User: The target is a bacterial N-acetyltransferase: MRMRKPPPLTSDSMSNPSSGHPVVLNEDKRRFEANVDGSLAVAEFIKTKDKLILTHTEVPPALSGKGIASLLAKTALQYARSSGLRVMPLCPFMAGYMARHPEWESLLVPGINVA

The starting antibody Fv, numbered sequentially along each chain, is: VH: EVQLVESGGGLVQPGGSLRLSCAASGFTADVTIDNWVRQAPGKGLEWVGDIIAYEGMGTTHYAESVKGRFTISRDDSKNSLYLQMNSLKTEDTAVYYCARTGIYEESGVISPIKDGPWGQGTTVTVSS VL: DIVMTQTPLSLSVTPGQPASISCKSSQSLSNSFVPAYLNWVLQKPGQSPQRLIFEVSKRASGVPDRFSGSGSGTDFTLKISRVEAEDVGVYYCMQRFGNRTFGQGTKLEIK

The predicted pose of the binder on its target:
Amino acid sequence: MRMRKPPPLTSDSMSNPSSGHPVVLNEDKRRFEANVDGSLAVAEFIKTKDKLILTHTEVPPALSGKGIASLLAKTALQYARSSGLRVMPLCPFMAGYMARHPEWESLLVPGINVA
Amino acid sequence: EVQLVESGGGLVQPGGSLRLSCAASGFTADVTIDNWVRQAPGKGLEWVGDIIAYEGMGTTHYAESVKGRFTISRDDSKNSLYLQMNSLKTEDTAVYYCARTGIYEESGVISPIKDGPWGQGTTVTVSS
Amino acid sequence: DIVMTQTPLSLSVTPGQPASISCKSSQSLSNSFVPAYLNWVLQKPGQSPQRLIFEVSKRASGVPDRFSGSGSGTDFTLKISRVEAEDVGVYYCMQRFGNRTFGQGTKLEIK
Repeated sequence: MRMRKPPPLTSDSMSNPSSGHPVVLNEDKRRFEANVDGSLAVAEFIKTKDKLILTHTEVPPALSGKGIASLLAKTALQYARSSGLRVMPLCPFMAGYMARHPEWESLLVPGINVA
Repeated sequence: EVQLVESGGGLVQPGGSLRLSCAASGFTADVTIDNWVRQAPGKGLEWVGDIIAYEGMGTTHYAESVKGRFTISRDDSKNSLYLQMNSLKTEDTAVYYCARTGIYEESGVISPIKDGPWGQGTTVTVSS
Repeated sequence: DIVMTQTPLSLSVTPGQPASISCKSSQSLSNSFVPAYLNWVLQKPGQSPQRLIFEVSKRASGVPDRFSGSGSGTDFTLKISRVEAEDVGVYYCMQRFGNRTFGQGTKLEIK
């Protein structure tokens, strides 16, 4: 019930419903999460000393078509870059995202081909 | 030589539990993708679930028909994959197979995955 | 879950002749930029399943080059250029775009 919200809250507690959806890193569950109106989209990973292995992406049907999976991908890749990690996109969505966004190609673990 | 050997099958009543094991040998890889697949008598193959694992870390996924009842785990010290099956139903009667795929890193280059064979299967019968 | 539909469900082929098996998914398995994670598996009579083709078109180790896979989106095909007696069994397609699912299987027999 978003109708009762007064002026903007703090940035994290009040992502207004008509703007972008925050992505949260859940280290304990090894996934990036986007919670949109109680529906949870995730990008799961295994993190090593030098790699971010992107294993599974799941967007509930209620959230499909809203760019949530792409937001998860961008967030995960930004995290890998800032963390000095190479990326192994085992998840088909993530492999496809990287193929369509060649600016991320340098993050690929050598020998991995997404094109 | 790569080998996968399933064990732990048997006869169990509905509502019971069983733990299947899959022992792997001759297989070395940095990342493994381990699957459980089953085949009911006279039927086709049905994926049960998987675990994608690296250095003791893993993520699991399950078919909707078994979610909440089955749990996949690994013991890397024994190079073994497990399927814990709880609240068994007659429709869980099947031959259960495991299959492993490894992804290798050699000198900073990912080598082609080494396909392992499927195991020989272990039979689970759920009946009164 | 993504439904995988194979046609035909059975094939009877004279040795040396080609064979073709279709696999259609209820949803696209990839965008146009990457191969779908679509596999083919063979179960020979009395044996456990074995990998045949992965990533649409890549042959598993030890698979003869008479086997080829192709396709994209929702339509995938396994072809055998010249069927041999050892090729008998049930062929399954399987997808990994979502939760894994198998087609119903196509039984290949020698005429």

Expert: Every structure and effect here is computed, not measured, with outcomes resting on a structure prediction model's interface score.

User: What does VL N99→L do in the first round?

Expert: Predicted affinity increases, and this variant becomes the reference, the design that later substitutions build on. The CDR-L3 asparagine has no consistent partner, whereas leucine rests against target H56. A nonpolar side chain probably covers that ring better.

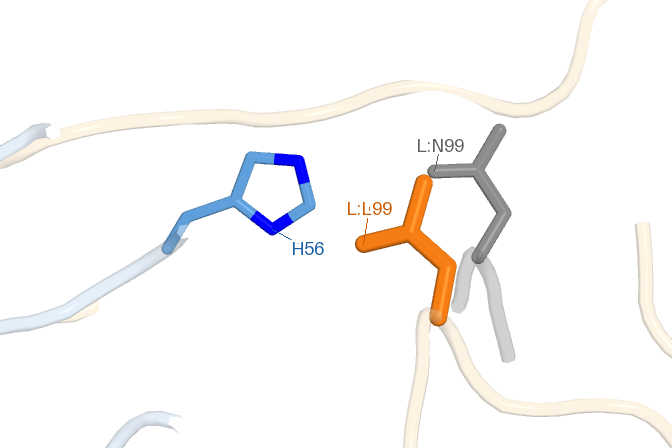
VL N99→L beside target H56, with the old side chain gray, the new one orange and target residues blue. Only one of the repeated predictions is pictured each time, with dashes for its possible hydrogen bonds; some don't hold up in repeat predictions, and the text doesn't count them.

User: What about VH G58→S + VL N31→D?

Expert: The pair is far superior by the score, and both are kept. In CDR-L1, N31 only grazes target G96 and R100, while aspartate forms a salt bridge with R100. In CDR-H2, position 58 hydrogen-bonds to target R30 through its backbone either way. Charge pairing is a plausible benefit, but this round cannot divide the credit.

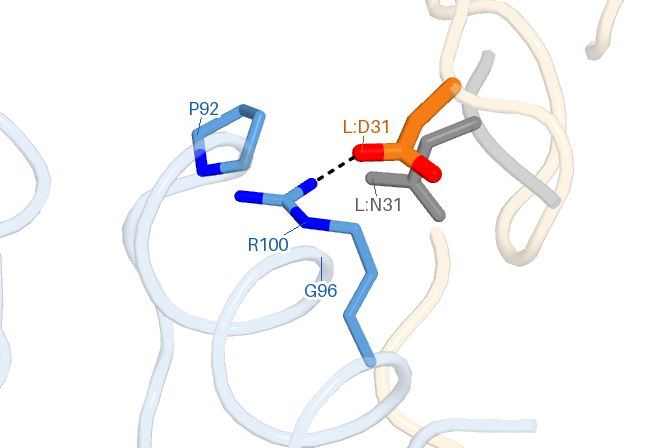
VL N31→D with target P92, G96 and R100.

User: And VH G108→S + VL Y37→M?

Expert: Predicted affinity is lower, so the reference stands. VH 108 remains at the fringe, near target G111 and N113. Methionine meets target P92 as tyrosine does, and VL V34 gains contact with target A95. An aromatic ring may suit proline better, or CDR-H3 may need glycine's flexibility.

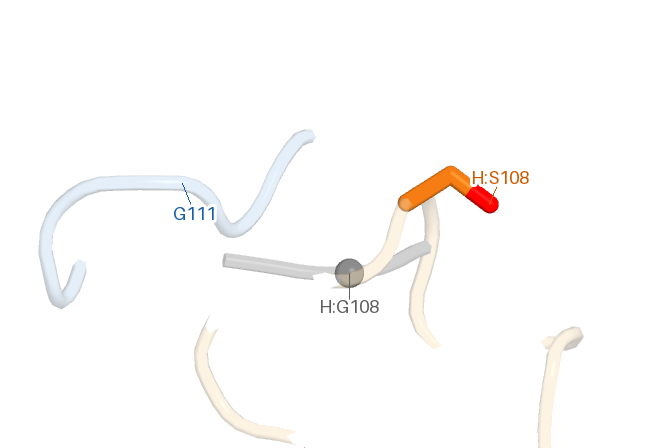
VH G108→S near target G111.

User: What happens with VH S58→G alone?

Expert: This reversal is expected to reduce affinity, so serine stays. The backbone bond to target R30 survives, but VH H61 no longer packs against target E44. Serine thus contributes in its own right, perhaps by steadying a loop that glycine leaves mobile.

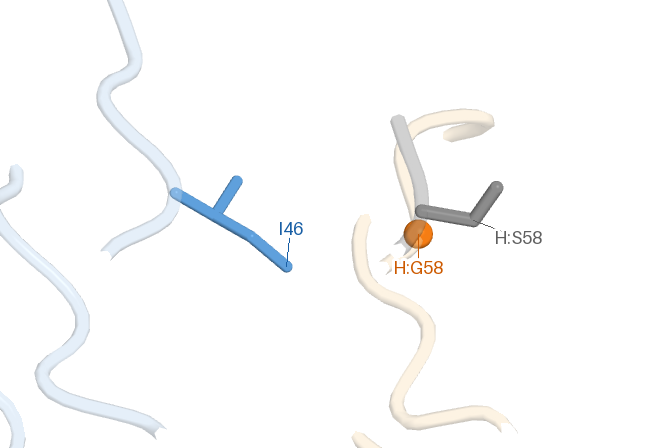
VH S58→G near target I46.

User: How does VH T59→Y + VL D31→W fare?

Expert: It is expected to be a much weaker binder and is dropped. VH T59 lies against target I46 and T55; tyrosine spreads over R30, E44, F45 and I46 and hydrogen-bonds to the K29 backbone. VL W31 trades the salt bridge with target R100 for packing on target V59, A69 and F93. These bulky residues may disturb the overall fit despite their new contacts.

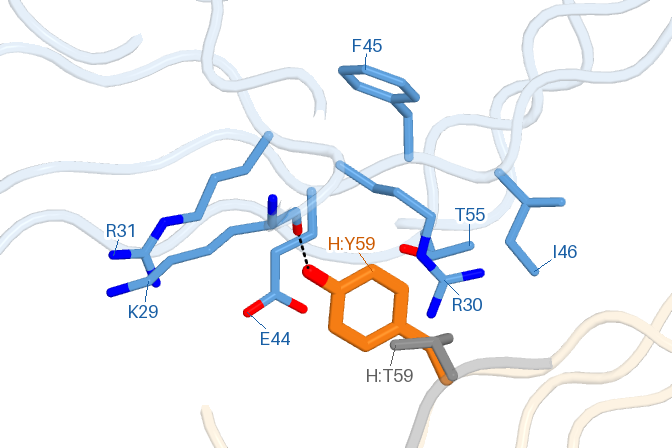
VH T59→Y among target K29, R30, E44, F45, I46 and T55.

User: What is the effect of VH I52→M?

Expert: Predicted affinity decreases, and isoleucine is retained. Both residues contact target T55 from CDR-H2, and methionine also reaches target L90. The contacts do not explain the loss, though a flexible side chain may cost more to hold in place.

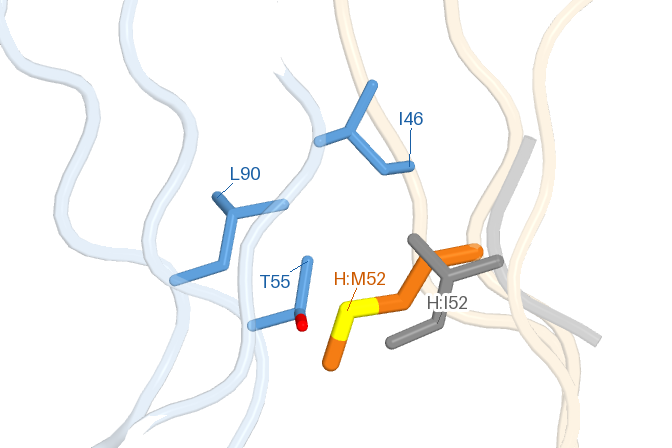
VH I52→M with target I46, T55 and L90.

User: And VH I110→F?

Expert: Predicted affinity is much higher, making this the new reference. In the preceding one, the CDR-H3 isoleucine touches target P89 and I112. Phenylalanine nestles among target K51, M88, V109 and I112, with a main-chain hydrogen bond to target P110. Nearby, VH V109 gains contact with target P110, and VH P112 with target I112. The ring seems to fill a largely hydrophobic patch and seat the surrounding loop.

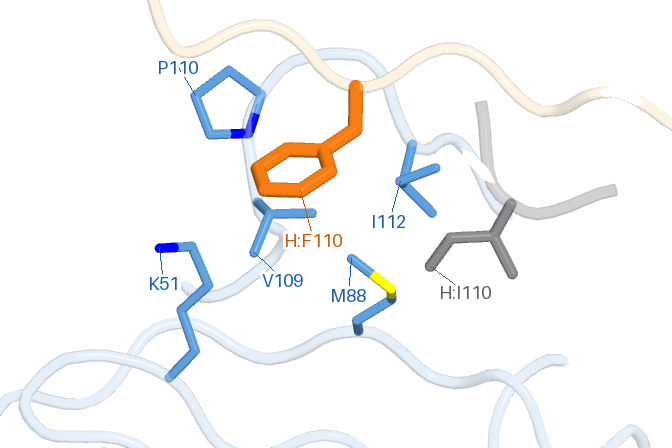
VH I110→F with target K51, M88, V109, P110 and I112, the old binder overlaid on the new pose.

User: What does VH Y54→L do?

Expert: Predicted affinity is essentially unchanged, and the reference keeps tyrosine. This CDR-H2 residue contacts target T48, K51 and I53 and hydrogen-bonds to K51; leucine sits against target I46 and I53. VH V109 loses target P110, but VH E55 forms a salt bridge with target K51, which may compensate.

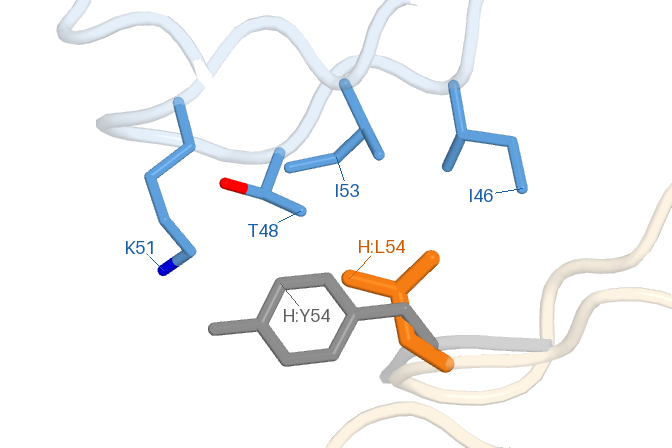
VH Y54→L with target I46, T48, K51 and I53.

User: How about VL D31→Y?

Expert: The two are about level by the score, so aspartate remains. Tyrosine gives up the salt bridge to target R100 and leans on target F93. Aromatic packing apparently can stand in for the charge pair.

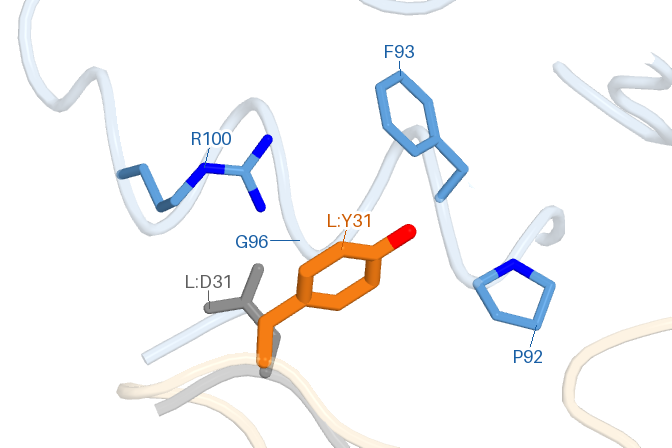
VL D31→Y with target P92, F93, G96 and R100.

User: What comes of VH S58→R + VL F33→V?

Expert: Predicted affinity decreases sharply, and neither is kept. Arginine preserves the backbone bond to target R30. In CDR-L1, phenylalanine covers the helical target residues A99 and R100, but valine reaches only R100. VH M57, V109 and P112 also lose their respective contacts with target T48, P110 and I112. Reduced helix coverage or added positive charge near target R30 could be responsible.

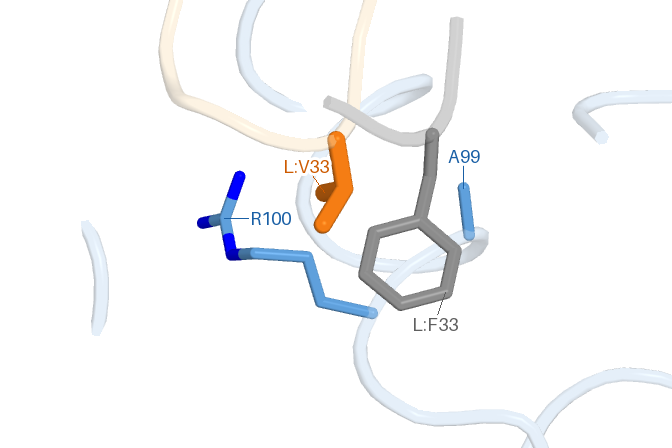
VL F33→V beside target A99 and R100.

User: And VH F110→L + VL D31→N?

Expert: This variant is far inferior by the score and is set aside. Leucine contacts target G111 and I112, leaving the rest of phenylalanine's patch, and its main-chain bond shifts from target P110 to G111. Asparagine merely brushes target R100, with no salt bridge. VH I103 gains target L90, but VH V109 loses target P110 and VL V34 loses target G96. Either substitution could contribute.

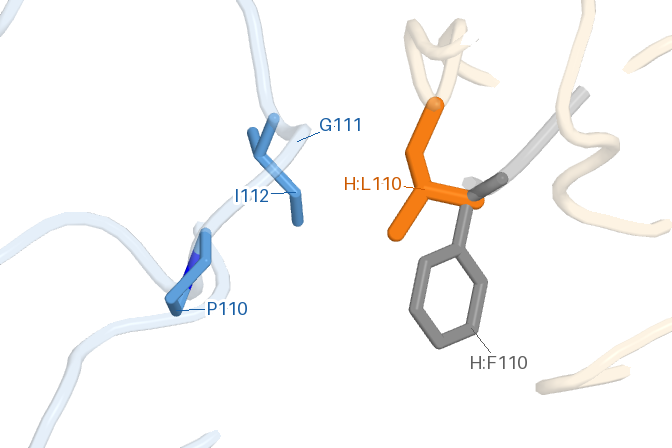
VH F110→L with target P110, G111 and I112, the old binder overlaid on the new pose.

User: What about VH Y54→R + VH S58→I?

Expert: Together they are expected to reduce affinity greatly, so the reference holds. Arginine still contacts target T48 and I53, but replaces the hydrogen bond to target K51 with a nearby like charge. Isoleucine keeps the backbone bond to target R30. VH I103 picks up target L90, while VH V109 and P112 lose their packing. Repulsion is a likely factor, though isoleucine's share is unknown.

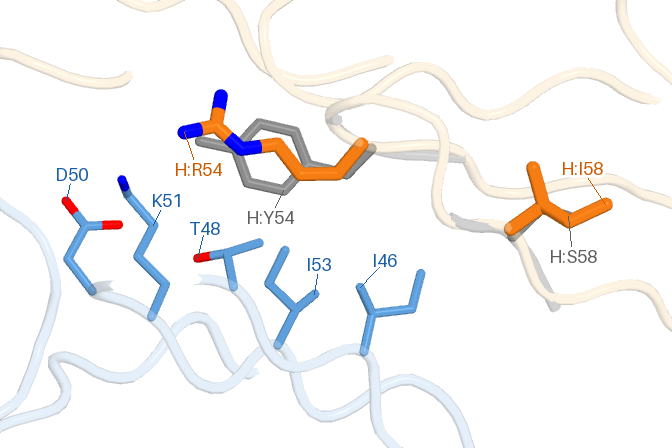
VH Y54→R + VH S58→I with target I46, T48, D50, K51 and I53.

User: How does VL R96→Y compare?

Expert: Predicted affinity hardly moves, and arginine stays. It only skims target L90 and P92 from CDR-L3, and tyrosine is similarly loose against P92. VL F33 loses target A99 without evident cost. VL 96 appears peripheral with either residue.

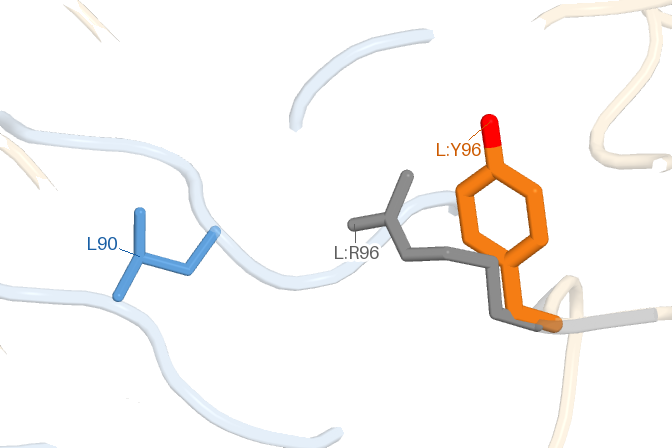
VL R96→Y near target L90.

User: What does the round with VH M57→P show?

Expert: Predicted affinity is much lower, so methionine is retained. It stretches from CDR-H2 along target I46, K47 and T48, whereas proline meets only I46. VH T59 gains target I46, but the packing by VH V109 and P112 disappears. Proline's short reach and constrained backbone may both matter.

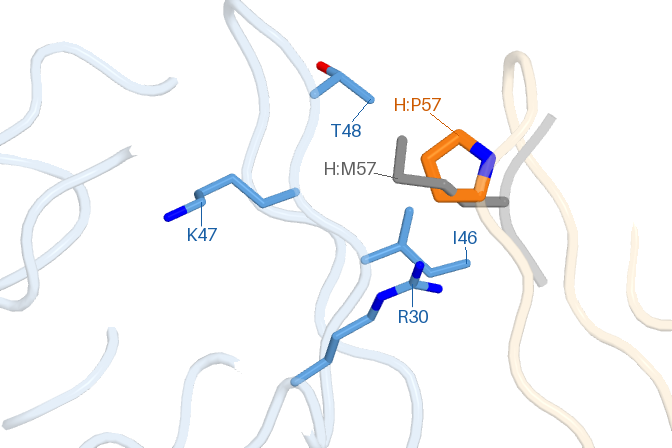
VH M57→P with target R30, I46, K47 and T48.

User: And VH F110→I + VL F33→L?

Expert: The result is expected to be a weaker binder and is not carried forward. Isoleucine retains only target I112, without the main-chain bond, and VH I103, V109 and P112 lose contacts too. Leucine holds target R100 but not A99. The decline fits the earlier preference for phenylalanine at VH 110, though the VL change is not isolated.

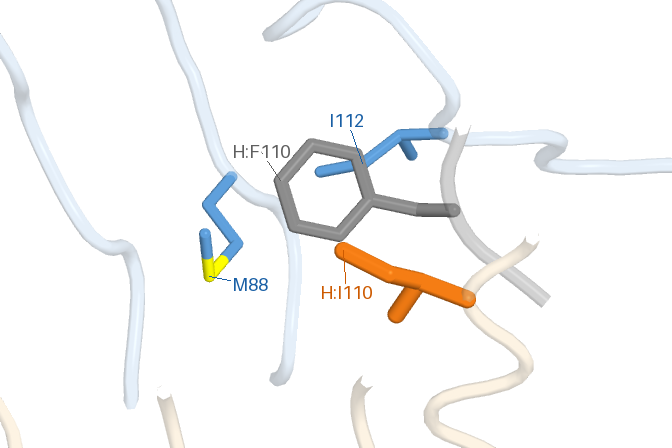
VH F110→I with target M88 and I112, the old binder overlaid on the new pose.

User: What happens with VH Y54→E?

Expert: Predicted affinity decreases steeply, and tyrosine stays. Glutamate keeps target T48 and I53 and forms a salt bridge with target K51 in place of tyrosine's hydrogen bond and packing. VH I33, M57 and T59 gain contacts, but VH F110 loses its main-chain bond and VH V109 and P112 their packing. Since leucine is tolerated, this site may prefer an uncharged, largely hydrophobic residue even to a complementary charge.

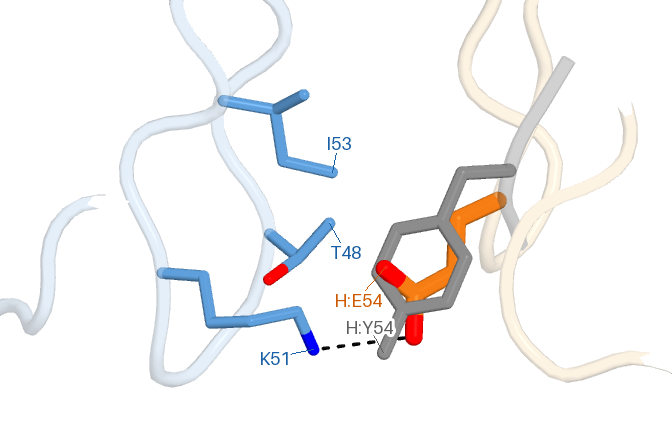
VH Y54→E with target T48, K51 and I53.

User: What about VH F110→L alone?

Expert: It is far inferior by the score, leaving the reference unchanged. Leucine touches target M88 and I112 but loses target K51, V109 and the bond to P110. Packing by VH I103, V109 and P112 also falls away. This substitution suffices for a large loss with VL D31 intact, probably because leucine cannot span the patch as the ring does.

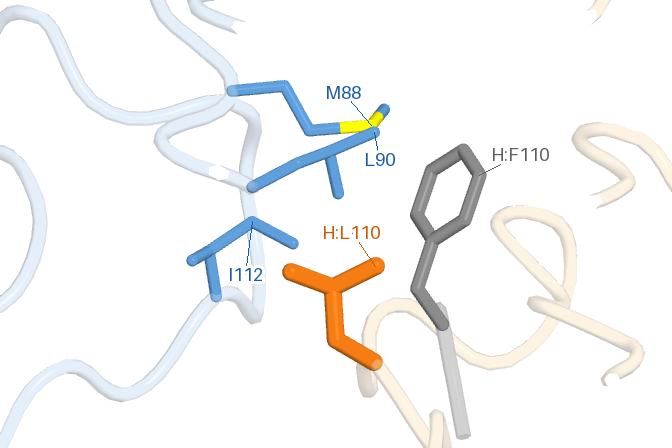
VH F110→L with target M88, L90 and I112, the old binder overlaid on the new pose.

User: Which design ranks highest overall?

Expert: The one carrying VH G58→S + VH I110→F + VL N31→D + VL N99→L. Its predicted affinity is far higher than the starting design's, and its interface is modelled with confidence.

Its sequence is: VH: EVQLVESGGGLVQPGGSLRLSCAASGFTADVTIDNWVRQAPGKGLEWVGDIIAYEGMSTTHYAESVKGRFTISRDDSKNSLYLQMNSLKTEDTAVYYCARTGIYEESGVFSPIKDGPWGQGTTVTVSS VL: DIVMTQTPLSLSVTPGQPASISCKSSQSLSDSFVPAYLNWVLQKPGQSPQRLIFEVSKRASGVPDRFSGSGSGTDFTLKISRVEAEDVGVYYCMQRFGLRTFGQGTKLEIK

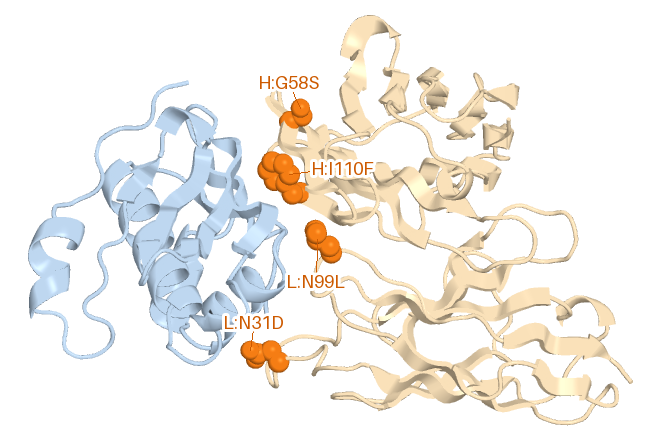
The final complex, with the target pale blue, the binder pale orange and side chains that differ from the start as orange spheres.

User: What does this target want from a binder?

Expert: The predictions most clearly favor phenylalanine at VH 110, set among target K51, M88, V109 and I112 with a main-chain bond to target P110. In CDR-H2, they favor isoleucine at VH 52 against target T55, tyrosine or leucine at VH 54 against target I53, methionine at VH 57 along target I46 to T48, and serine over glycine at VH 58.

On VL, they favor leucine at 99 against target H56, and accept either aspartate at 31 paired with target R100 or tyrosine against target F93. VL F33 and Y37 appear worth keeping against the target helix, though each is changed only in a pair. VH H61 on target E44 and H56, and VL F97 on target P92, also support the modelled interface but are untested.

The predictions argue against leucine or isoleucine at VH 110, methionine at VH 52, proline at VH 57, glutamate and probably arginine at VH 54, and bulky aromatics at VH 59 and VL 31 together. An added contact or salt bridge does not ensure higher predicted affinity, particularly when CDR-H3 loses its seating.